# An antibody Fv against a bacterial DUF1653 protein

The binder covered a patch of strands and loops on a bacterial DUF1653 domain-containing protein, where charged and polar side chains lay among aromatic and aliphatic ones. All structures and binding changes described here were computed, not measured in the laboratory.

Target: MLKAGTYQHFKGNLYQVLHLARHSETEEYLVVYHPQANPTDIWVRPLSMFDETITREGKTFKRFTFIE

Starting Fv: VH: QVKLQQSGAEFVKAGASVKLSCKTSGYTFTDLVIHWVKQSPGQGLEWIGEIDPESDTINYNQKFKGKATLTVDKSSSTAYMHLNSLTSEDSAVYYCTSRFNNIWSWGQGTTVTVSS VL: DIELTQSPLSLPVSLGDQASISCTSSQSLSPKILKYTFHWYLQKPGQSPKLLIYTGSNRASGVPDRFSGSGSGTDFTLKISRVEAADLGIYFCSQLLNGLLTFGGGTKLEIK

Co-folded model of the target and the binder:
């Protein structure tokens, strides 16, 4: 389950996750979030892409890391 | 581990321009954000700006808008900083630095000396 | 505006002393977020800054355990339990928040 709260993108910027939403037609889960610095700039992203573990050059890391 | 290799020292006259380079290796260039930092003699560190090679997004410290121009060359995994209209106050060591998983790696610095 | 207020500016010590350096963030975000974005560096003479402590309290690779970082609210402290000659130089705190990379004014650790 994805926690609502503050996340850090692997490039360093902070984001606030507000909700986990379900697309009414496709039933895909979407993460509703905004940049920490701009609360009115609301974005959505598929859960699978938001919660992704990335492998680069033999290293694994999270695209977004939960802080609190 | 990310490594950053900077270009050599620059000795230039006031009014001229200089272009500094920062070649990265050891990690995927487009996953990095390259920051530039100024250190004047006996002074602290001043953030100049950052560039994201994936999106070409650039953020400048307001103090350095008009002075510095940041660019990248993806094919050579190299970031550049162009400084224009140099004065003696631009004499400093300039660093590039980048973050991966909260680990910051720094280039060795490039000294720019501006003569009148 | 994000400001990091670092103290002292100069810290004269004898080898073997304990040293303590403070840095205060001007931001009013939660203590956990402030700590997570907070780092310490050492710059030895003639060298680039080297990361010592990341995320407020984690030592970077190769940093001896006599270095420790801690934070409480907006206040952050770097301690060196027994100063060695290799520890001399200028210490900086740093924070990346809201797209801005900020540095403290530096603390010169030097021999009395």
């Amino acid at each position: 389950m994805l926690k609502a709260g503050t996340y850090q993108h692997f490039k360093g910027n902070l984001y606030q996750v507000l909700h986990l939403a379900r697309h009414s037609e496709t039933e895909e889960y979407l993460v509703v979030y905004h940049p920490q610095a701009n609360p009115t700039d609301i974005w959505v992203r598929p859960l699978s892409m938001f919660d992704e573990t990335i492998t680069r050059e033999g290293k694994t890391f999270k695209r977004f890391t939960f802080i609190e | 581990q990310v490594k950053l290799q900077q270009s050599g020292a620059e000795f230039v006259k006031a009014g001229a321009s200089v272009k500094l380079s920062c070649k990265t290796s050891g990690y995927t260039f487009t996953d990095l954000v390259i920051h530039w930092v100024k250190q004047s003699p006996g002074q602290g560190l001043e953030w100049i700006g950052e560039i994201d090679p994936e999106s070409d997004t650039i953020n400048y410290n307001q103090k350095f808008k008009g002075k510095a121009t940041l660019t990248v060359d993806k094919s050579s995994s190299t970031a550049y900083m162009h400084l224009n209209s140099l004065t003696s106050e631009d004499s400093a060591v300039y660093y590039c630095t980048s973050r991966f998983n909260n680990i910051w790696s720094w280039g060795q610095g490039t000294t720019v000396t501006v003569s009148s | 505006d994000i400001e990091l207020t670092q103290s002292p500016l100069s810290l004269p010590v004898s080898l073997g002393d304990q040293a303590s350096i403070s840095c205060t963030s001007s931001q009013s975000l939660s203590p956990k977020i402030l700590k997570y974005t907070f780092h310490w560096y050492l710059q030895k003479p003639g060298q680039s800054p080297k990361l010592l402590i990341y995320t407020g309290s984690n030592r970077a690779s190769g940093v001896p355990d006599r270095f420790s970082g801690s934070g409480s609210g907006t206040d952050f402290t770097l301690k060196i339990s027994r100063v060695e000659a290799a520890d001399l130089g200028i210490y900086f705190c740093s924070q990346l928040l809201n797209g801005l990379l900020t540095f403290g004014g530096g603390t010169k650790l030097e021999i009395k």

HC and LC denote the binder's heavy and light chains, each numbered sequentially rather than by an antibody scheme. The HC loops met the target's Phe10–Lys11 loop and its Arg56–Phe61 stretch, while LC CDR-L1 lay against target Thr6, Gln8, Ile67 and Glu68. Each mutant was made from, and compared with, the best design so far, called the reference.

## The heavy-chain loops and CDR-L1

HC Thr28Ser (CDR-H1) with HC Asn102Leu (CDR-H3) was predicted to be tolerated. Thr28 had hydrogen-bonded to target Glu57, and Asn102 to target Gln8. Serine kept no steady contact and leucine only grazed Gln8, so neither link appeared essential here. With no gain, the starting design remained the reference.

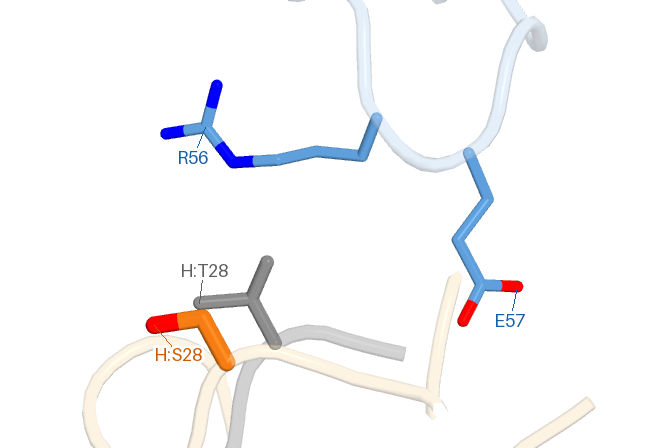
HC Thr28Ser beside target Arg56 and Glu57, with the old side chain gray, the new one orange and target residues blue. These views use one predicted model apiece and draw its polar contacts as dashes; a bond that most other predictions lack is treated as absent in the text.

HC Asp31Phe, in CDR-H1, left predicted affinity about level. The aspartate had packed on target Phe10 and formed a salt bridge with Arg56. The ring gave up that bridge but lay against target Phe10, Ile54, Arg56 and Phe61, so broader packing may have offset the lost charge pair.

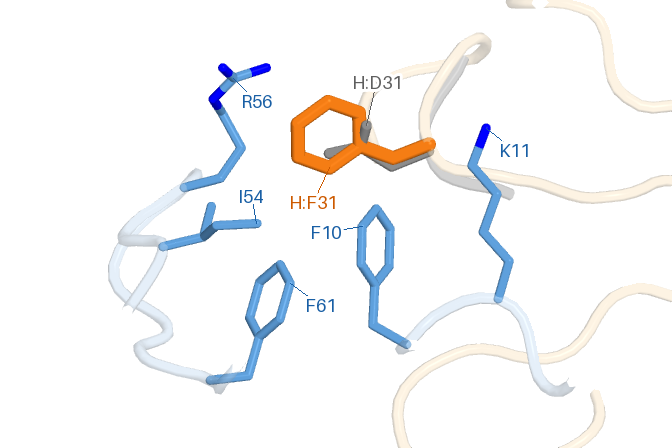
HC Asp31Phe with target Phe10, Lys11, Ile54, Arg56 and Phe61.

Predicted affinity fell when LC Leu29Tyr and LC Ser30Arg were combined in CDR-L1. Tyrosine packed on target Gln36, which leucine had hardly reached, and arginine replaced serine's hydrogen bond to target Glu68 with a salt bridge. LC Asn98, however, lost contact with target Ala37. The larger side chains may have shifted the light chain, though neither could be blamed individually.

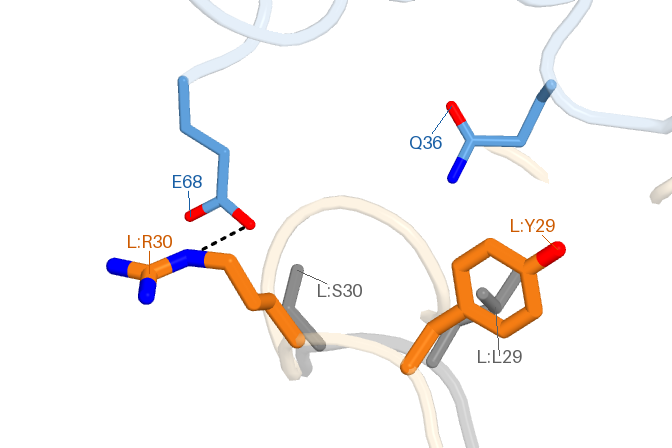
LC Leu29Tyr and Ser30Arg with target Gln36 and Glu68.

HC Asp52Ile (CDR-H2) with HC Phe100Met (CDR-H3) was predicted to destabilize the complex. Asp52 had formed a salt bridge with target Lys11, and Phe100 had packed on target Lys59 and Phe61. The mutant lacked both the charge and the ring, but its position on the target was too uncertain for new contacts to be read.

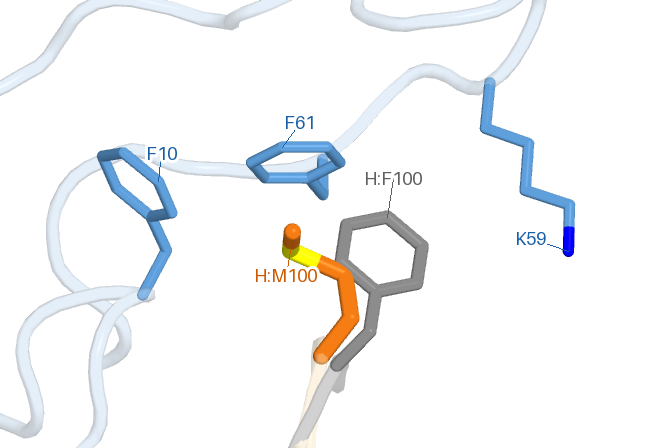
HC Phe100Met with target Phe10, Lys59 and Phe61.

The single change HC Phe100Leu was predicted to be neutral. Leucine lost target Lys59 but still packed on Phe61, as neighboring HC Asn101 now did too. A smaller hydrophobic side chain apparently sufficed in this setting, but it was not adopted.

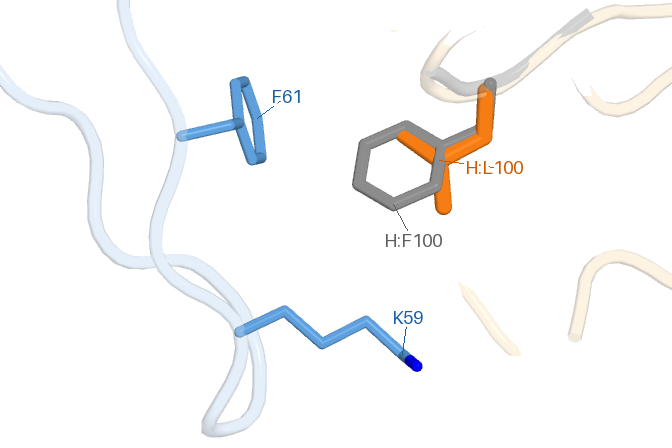
HC Phe100Leu with target Lys59 and Phe61.

## The light chain on the target's strands

LC Tyr36Trp, in CDR-L1, was predicted to stabilize the complex. Tyrosine had packed on target Gln8 and Ile67. Tryptophan kept Ile67, reached Thr65 and hydrogen-bonded to Gln8. Its indole offers a broad face and an NH donor, which probably suited this mixed polar and nonpolar surface. This mutant became the reference.

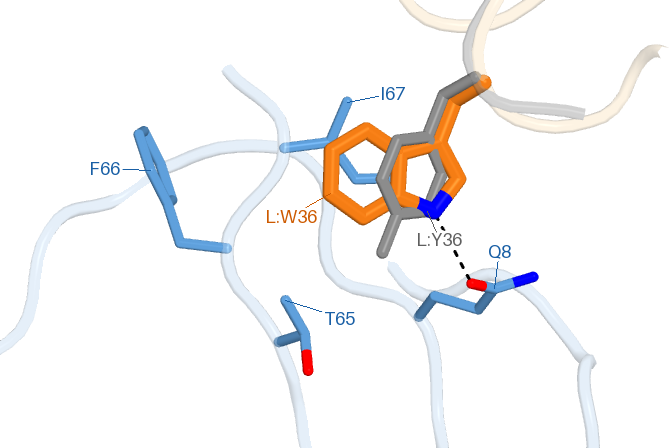
LC Tyr36Trp with target Gln8, Thr65, Phe66 and Ile67.

In the same loop, LC Ile33Val made no appreciable difference to predicted affinity. Valine, one carbon smaller but also β-branched, packed on target Thr6 and Glu68 as isoleucine had. The reference kept isoleucine.

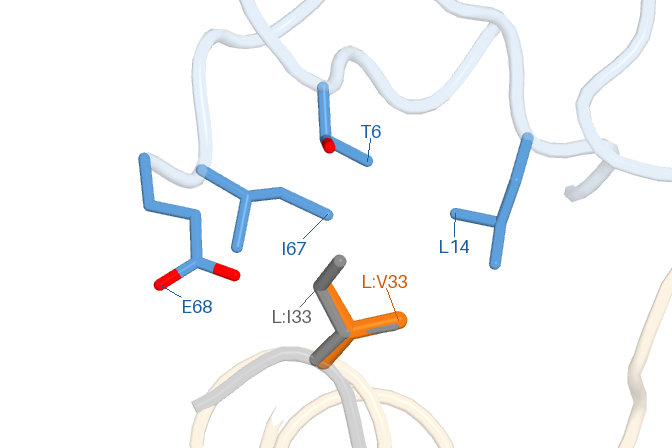
LC Ile33Val with target Thr6, Leu14, Ile67 and Glu68.

Next door, LC Lys32Arg was predicted to be tolerated, without benefit. Arginine lost lysine's hydrogen bond to the backbone of target Ile67 but still packed on Ile67 and Glu68. Either long, basic side chain seemed able to cover this spot, and lysine stayed.

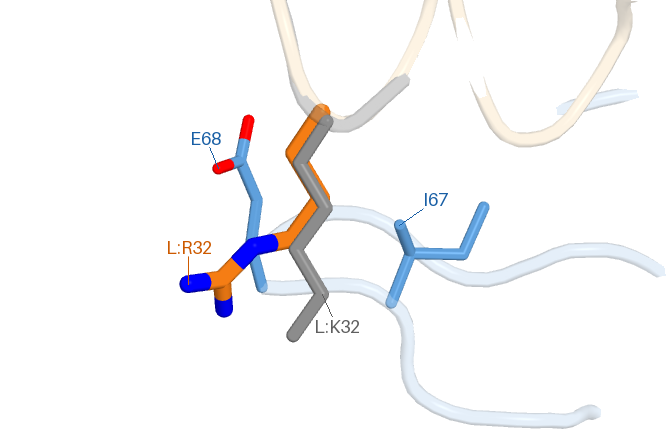
LC Lys32Arg with target Ile67 and Glu68.

## Target Lys11 and the light-chain contacts

HC Asp52Ile, now on its own, was predicted to be damaging. Isoleucine still packed on target Lys11 but could not form aspartate's salt bridge. This suggested that the charge mattered, and that its loss had also contributed to the earlier double mutant's result.

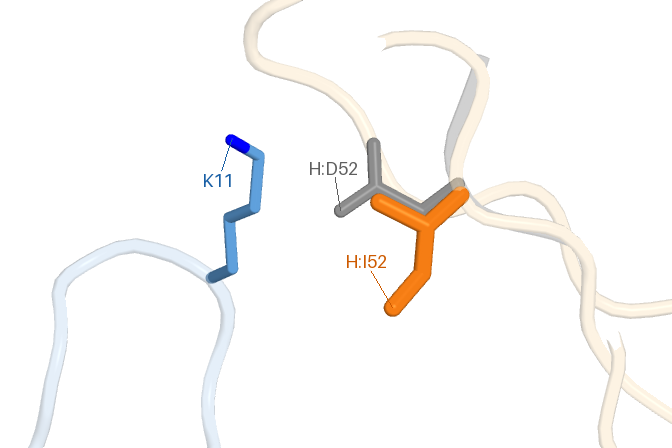
HC Asp52Ile with target Lys11.

With LC Ile33His, predicted affinity fell sharply. The packing that isoleucine made on target Thr6 and Glu68 could not be traced for histidine, because the mutant had no reliable modelled placement. Since valine had been tolerated, the site probably preferred a compact aliphatic group to a flat, polar ring.

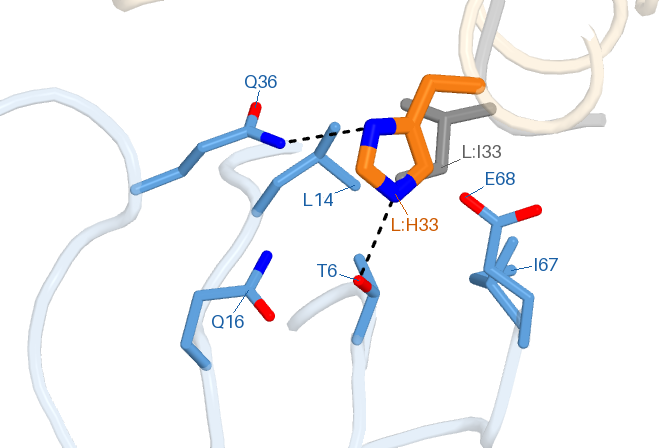
LC Ile33His with target Thr6, Leu14, Gln16, Gln36, Ile67 and Glu68.

The CDR-L3 mutant LC Leu97Asp was inferior by the score. Leucine had only brushed target Leu14, and aspartate held no lasting contact. Farther away, HC Tyr27, Asp31 and Asp52 lost packing, although HC Phe100 gained target Phe10. A charge beside a hydrophobic residue may have disturbed how the Fv sat.

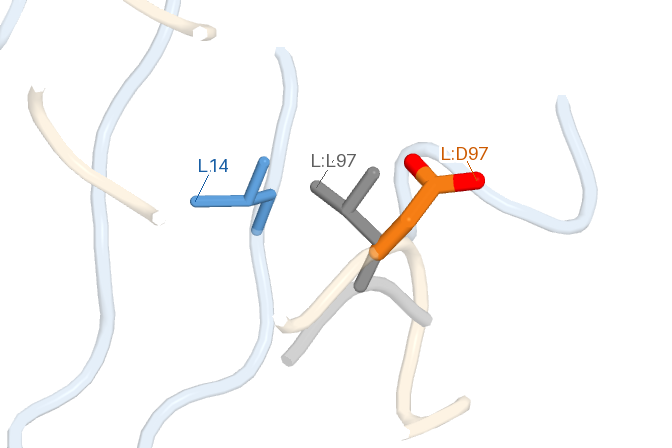
LC Leu97Asp with target Leu14.

## Around CDR-H1 and CDR-H3

HC Leu32Glu, in CDR-H1, was predicted to destabilize the complex. Leucine had scarcely touched target Lys11, whereas glutamate formed a salt bridge with target Arg56. Adjacent HC Asp31 lost both its bridge to that arginine and its packing on it. The new pair thus replaced an existing one, perhaps with the added cost of putting a charge in a nonpolar position.

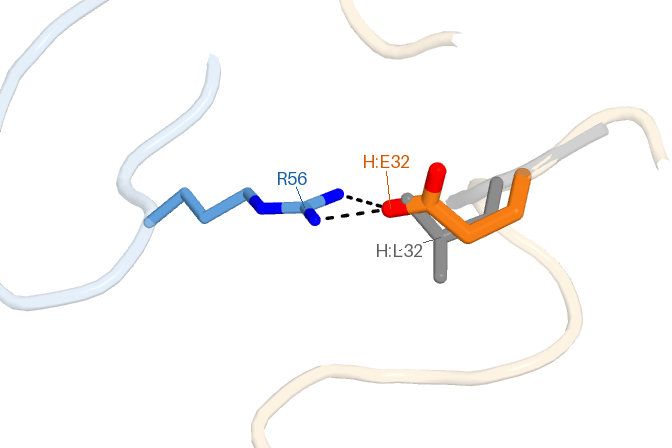
HC Leu32Glu with target Arg56.

HC Leu32Ile with LC Leu29Val was predicted to be advantageous. The leucines had grazed target Lys11 and packed on target Gln36, respectively, yet neither replacement touched the target consistently. Instead, HC Phe100 gained packing on target Phe10 and Arg56, and HC Arg99 lost a hydrogen bond to the target's Phe10 backbone while gaining one to Asn13. The benefit may have come indirectly through loop shape, and could not be assigned to either change. Both entered the reference.

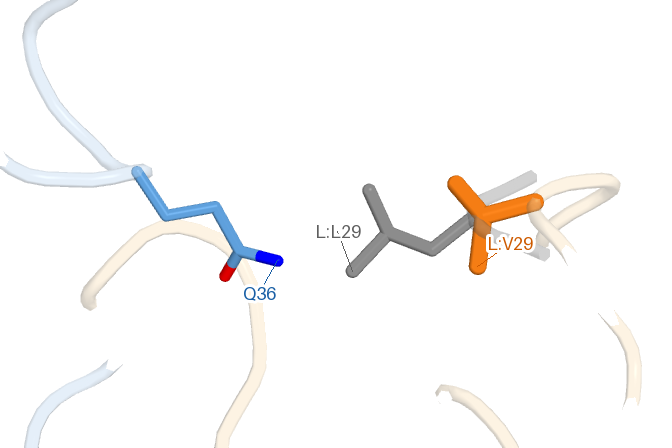
LC Leu29Val with target Gln36.

When HC Phe100Leu was repeated on this reference, predicted affinity fell. The ring now rested on target Phe10, Arg56 and Phe61, whereas leucine made only glancing contact with Phe10 and Lys11. A change tolerated earlier had become costly, probably because the ring had settled among aromatic and cationic partners that leucine could not span.

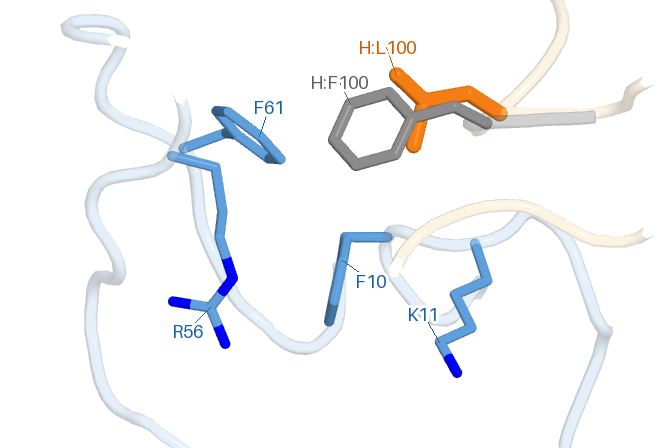
HC Phe100Leu with target Phe10, Lys11, Arg56 and Phe61.

HC Asn102Gln, in CDR-H3, was predicted to be severely damaging. Both amides hydrogen-bonded to target Gln8, so the contacts did not explain the loss. Leucine had been tolerated here in an earlier double mutant, which also cautioned against a simple rule about size or polarity.

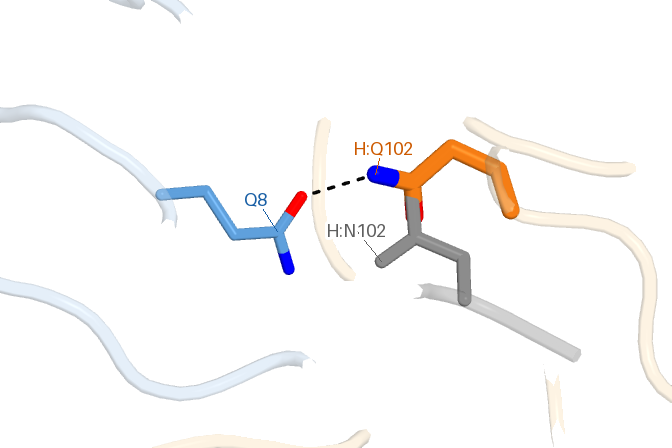
HC Asn102Gln with target Gln8.

Predicted affinity rose with HC Arg99Phe, also in CDR-H3. Arginine had hydrogen-bonded to target Asn13 and the backbone of Lys11, whereas phenylalanine packed on Lys11 and Gly12. Glycine leaves its backbone open to a flat ring, and removing a positive charge near the lysine may also have helped. HC Asp52 regained packing on Lys11, although HC Phe100 left target Arg56. This mutant became the reference.

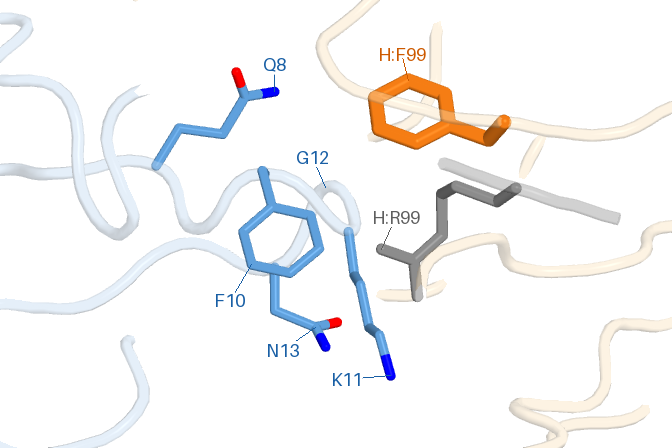
HC Arg99Phe with target Gln8, Phe10, Lys11, Gly12 and Asn13.

HC Tyr27Glu (CDR-H1) with HC Asp52Pro (CDR-H2) was inferior by the score. Tyrosine had packed on target Glu57 and Lys59. Glutamate formed a salt bridge with Lys59 but came close to the like-charged Glu57, while proline lost aspartate's packing and salt bridge with target Lys11. The latter loss echoed Asp52Ile, although the two changes were not separated.

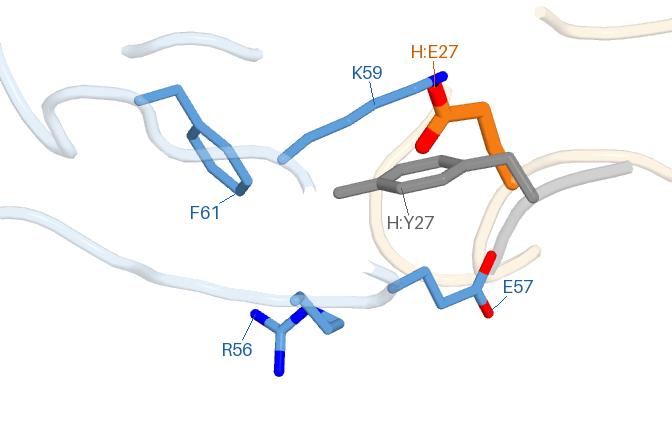
HC Tyr27Glu with target Arg56, Glu57, Lys59 and Phe61.

## The interface as a whole

The best design carried HC Leu32Ile, HC Arg99Phe, LC Leu29Val and LC Tyr36Trp. It was far superior to the starting Fv by the score, and its interface was predicted with confidence.

Final Fv: VH: QVKLQQSGAEFVKAGASVKLSCKTSGYTFTDIVIHWVKQSPGQGLEWIGEIDPESDTINYNQKFKGKATLTVDKSSSTAYMHLNSLTSEDSAVYYCTSFFNNIWSWGQGTTVTVSS VL: DIELTQSPLSLPVSLGDQASISCTSSQSVSPKILKWTFHWYLQKPGQSPKLLIYTGSNRASGVPDRFSGSGSGTDFTLKISRVEAADLGIYFCSQLLNGLLTFGGGTKLEIK

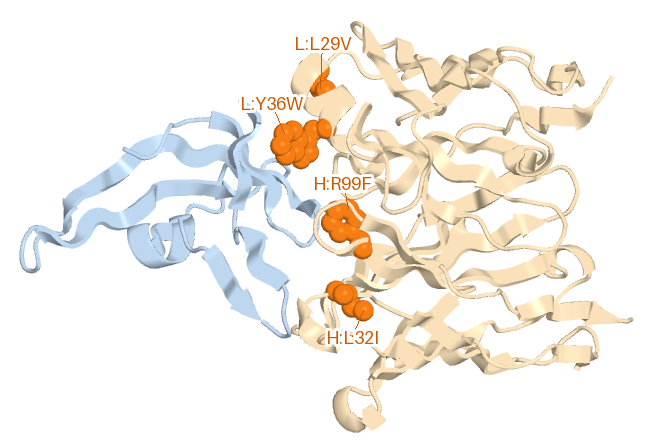
The final complex, with the target pale blue, the binder pale orange and the side chains that differ from the start shown as orange spheres.

The predictions favored surrounding the target's Phe10–Gly12 segment with acids and aromatic rings. HC Asp52 and Glu54 paired with target Lys11, HC Phe99 covered Lys11 and Gly12, and HC Phe100 lay against target Phe10, Lys59 and Phe61. On the neighboring strands, they favored tryptophan at LC 36 for target Gln8, Thr65 and Ile67, a branched aliphatic residue at LC 33 for Thr6 and Glu68, and lysine or arginine at LC 32. Isoleucine at HC 32 and valine at LC 29 were favored as a pair.

The predictions argued against removing the acid at HC 52, shrinking HC Phe100 once it lay on target Phe10, and placing histidine at LC 33, glutamine at HC 102, or acids at HC 32 and LC 97. A new salt bridge was not enough in itself, since every mutant that introduced one had lower predicted affinity than its reference.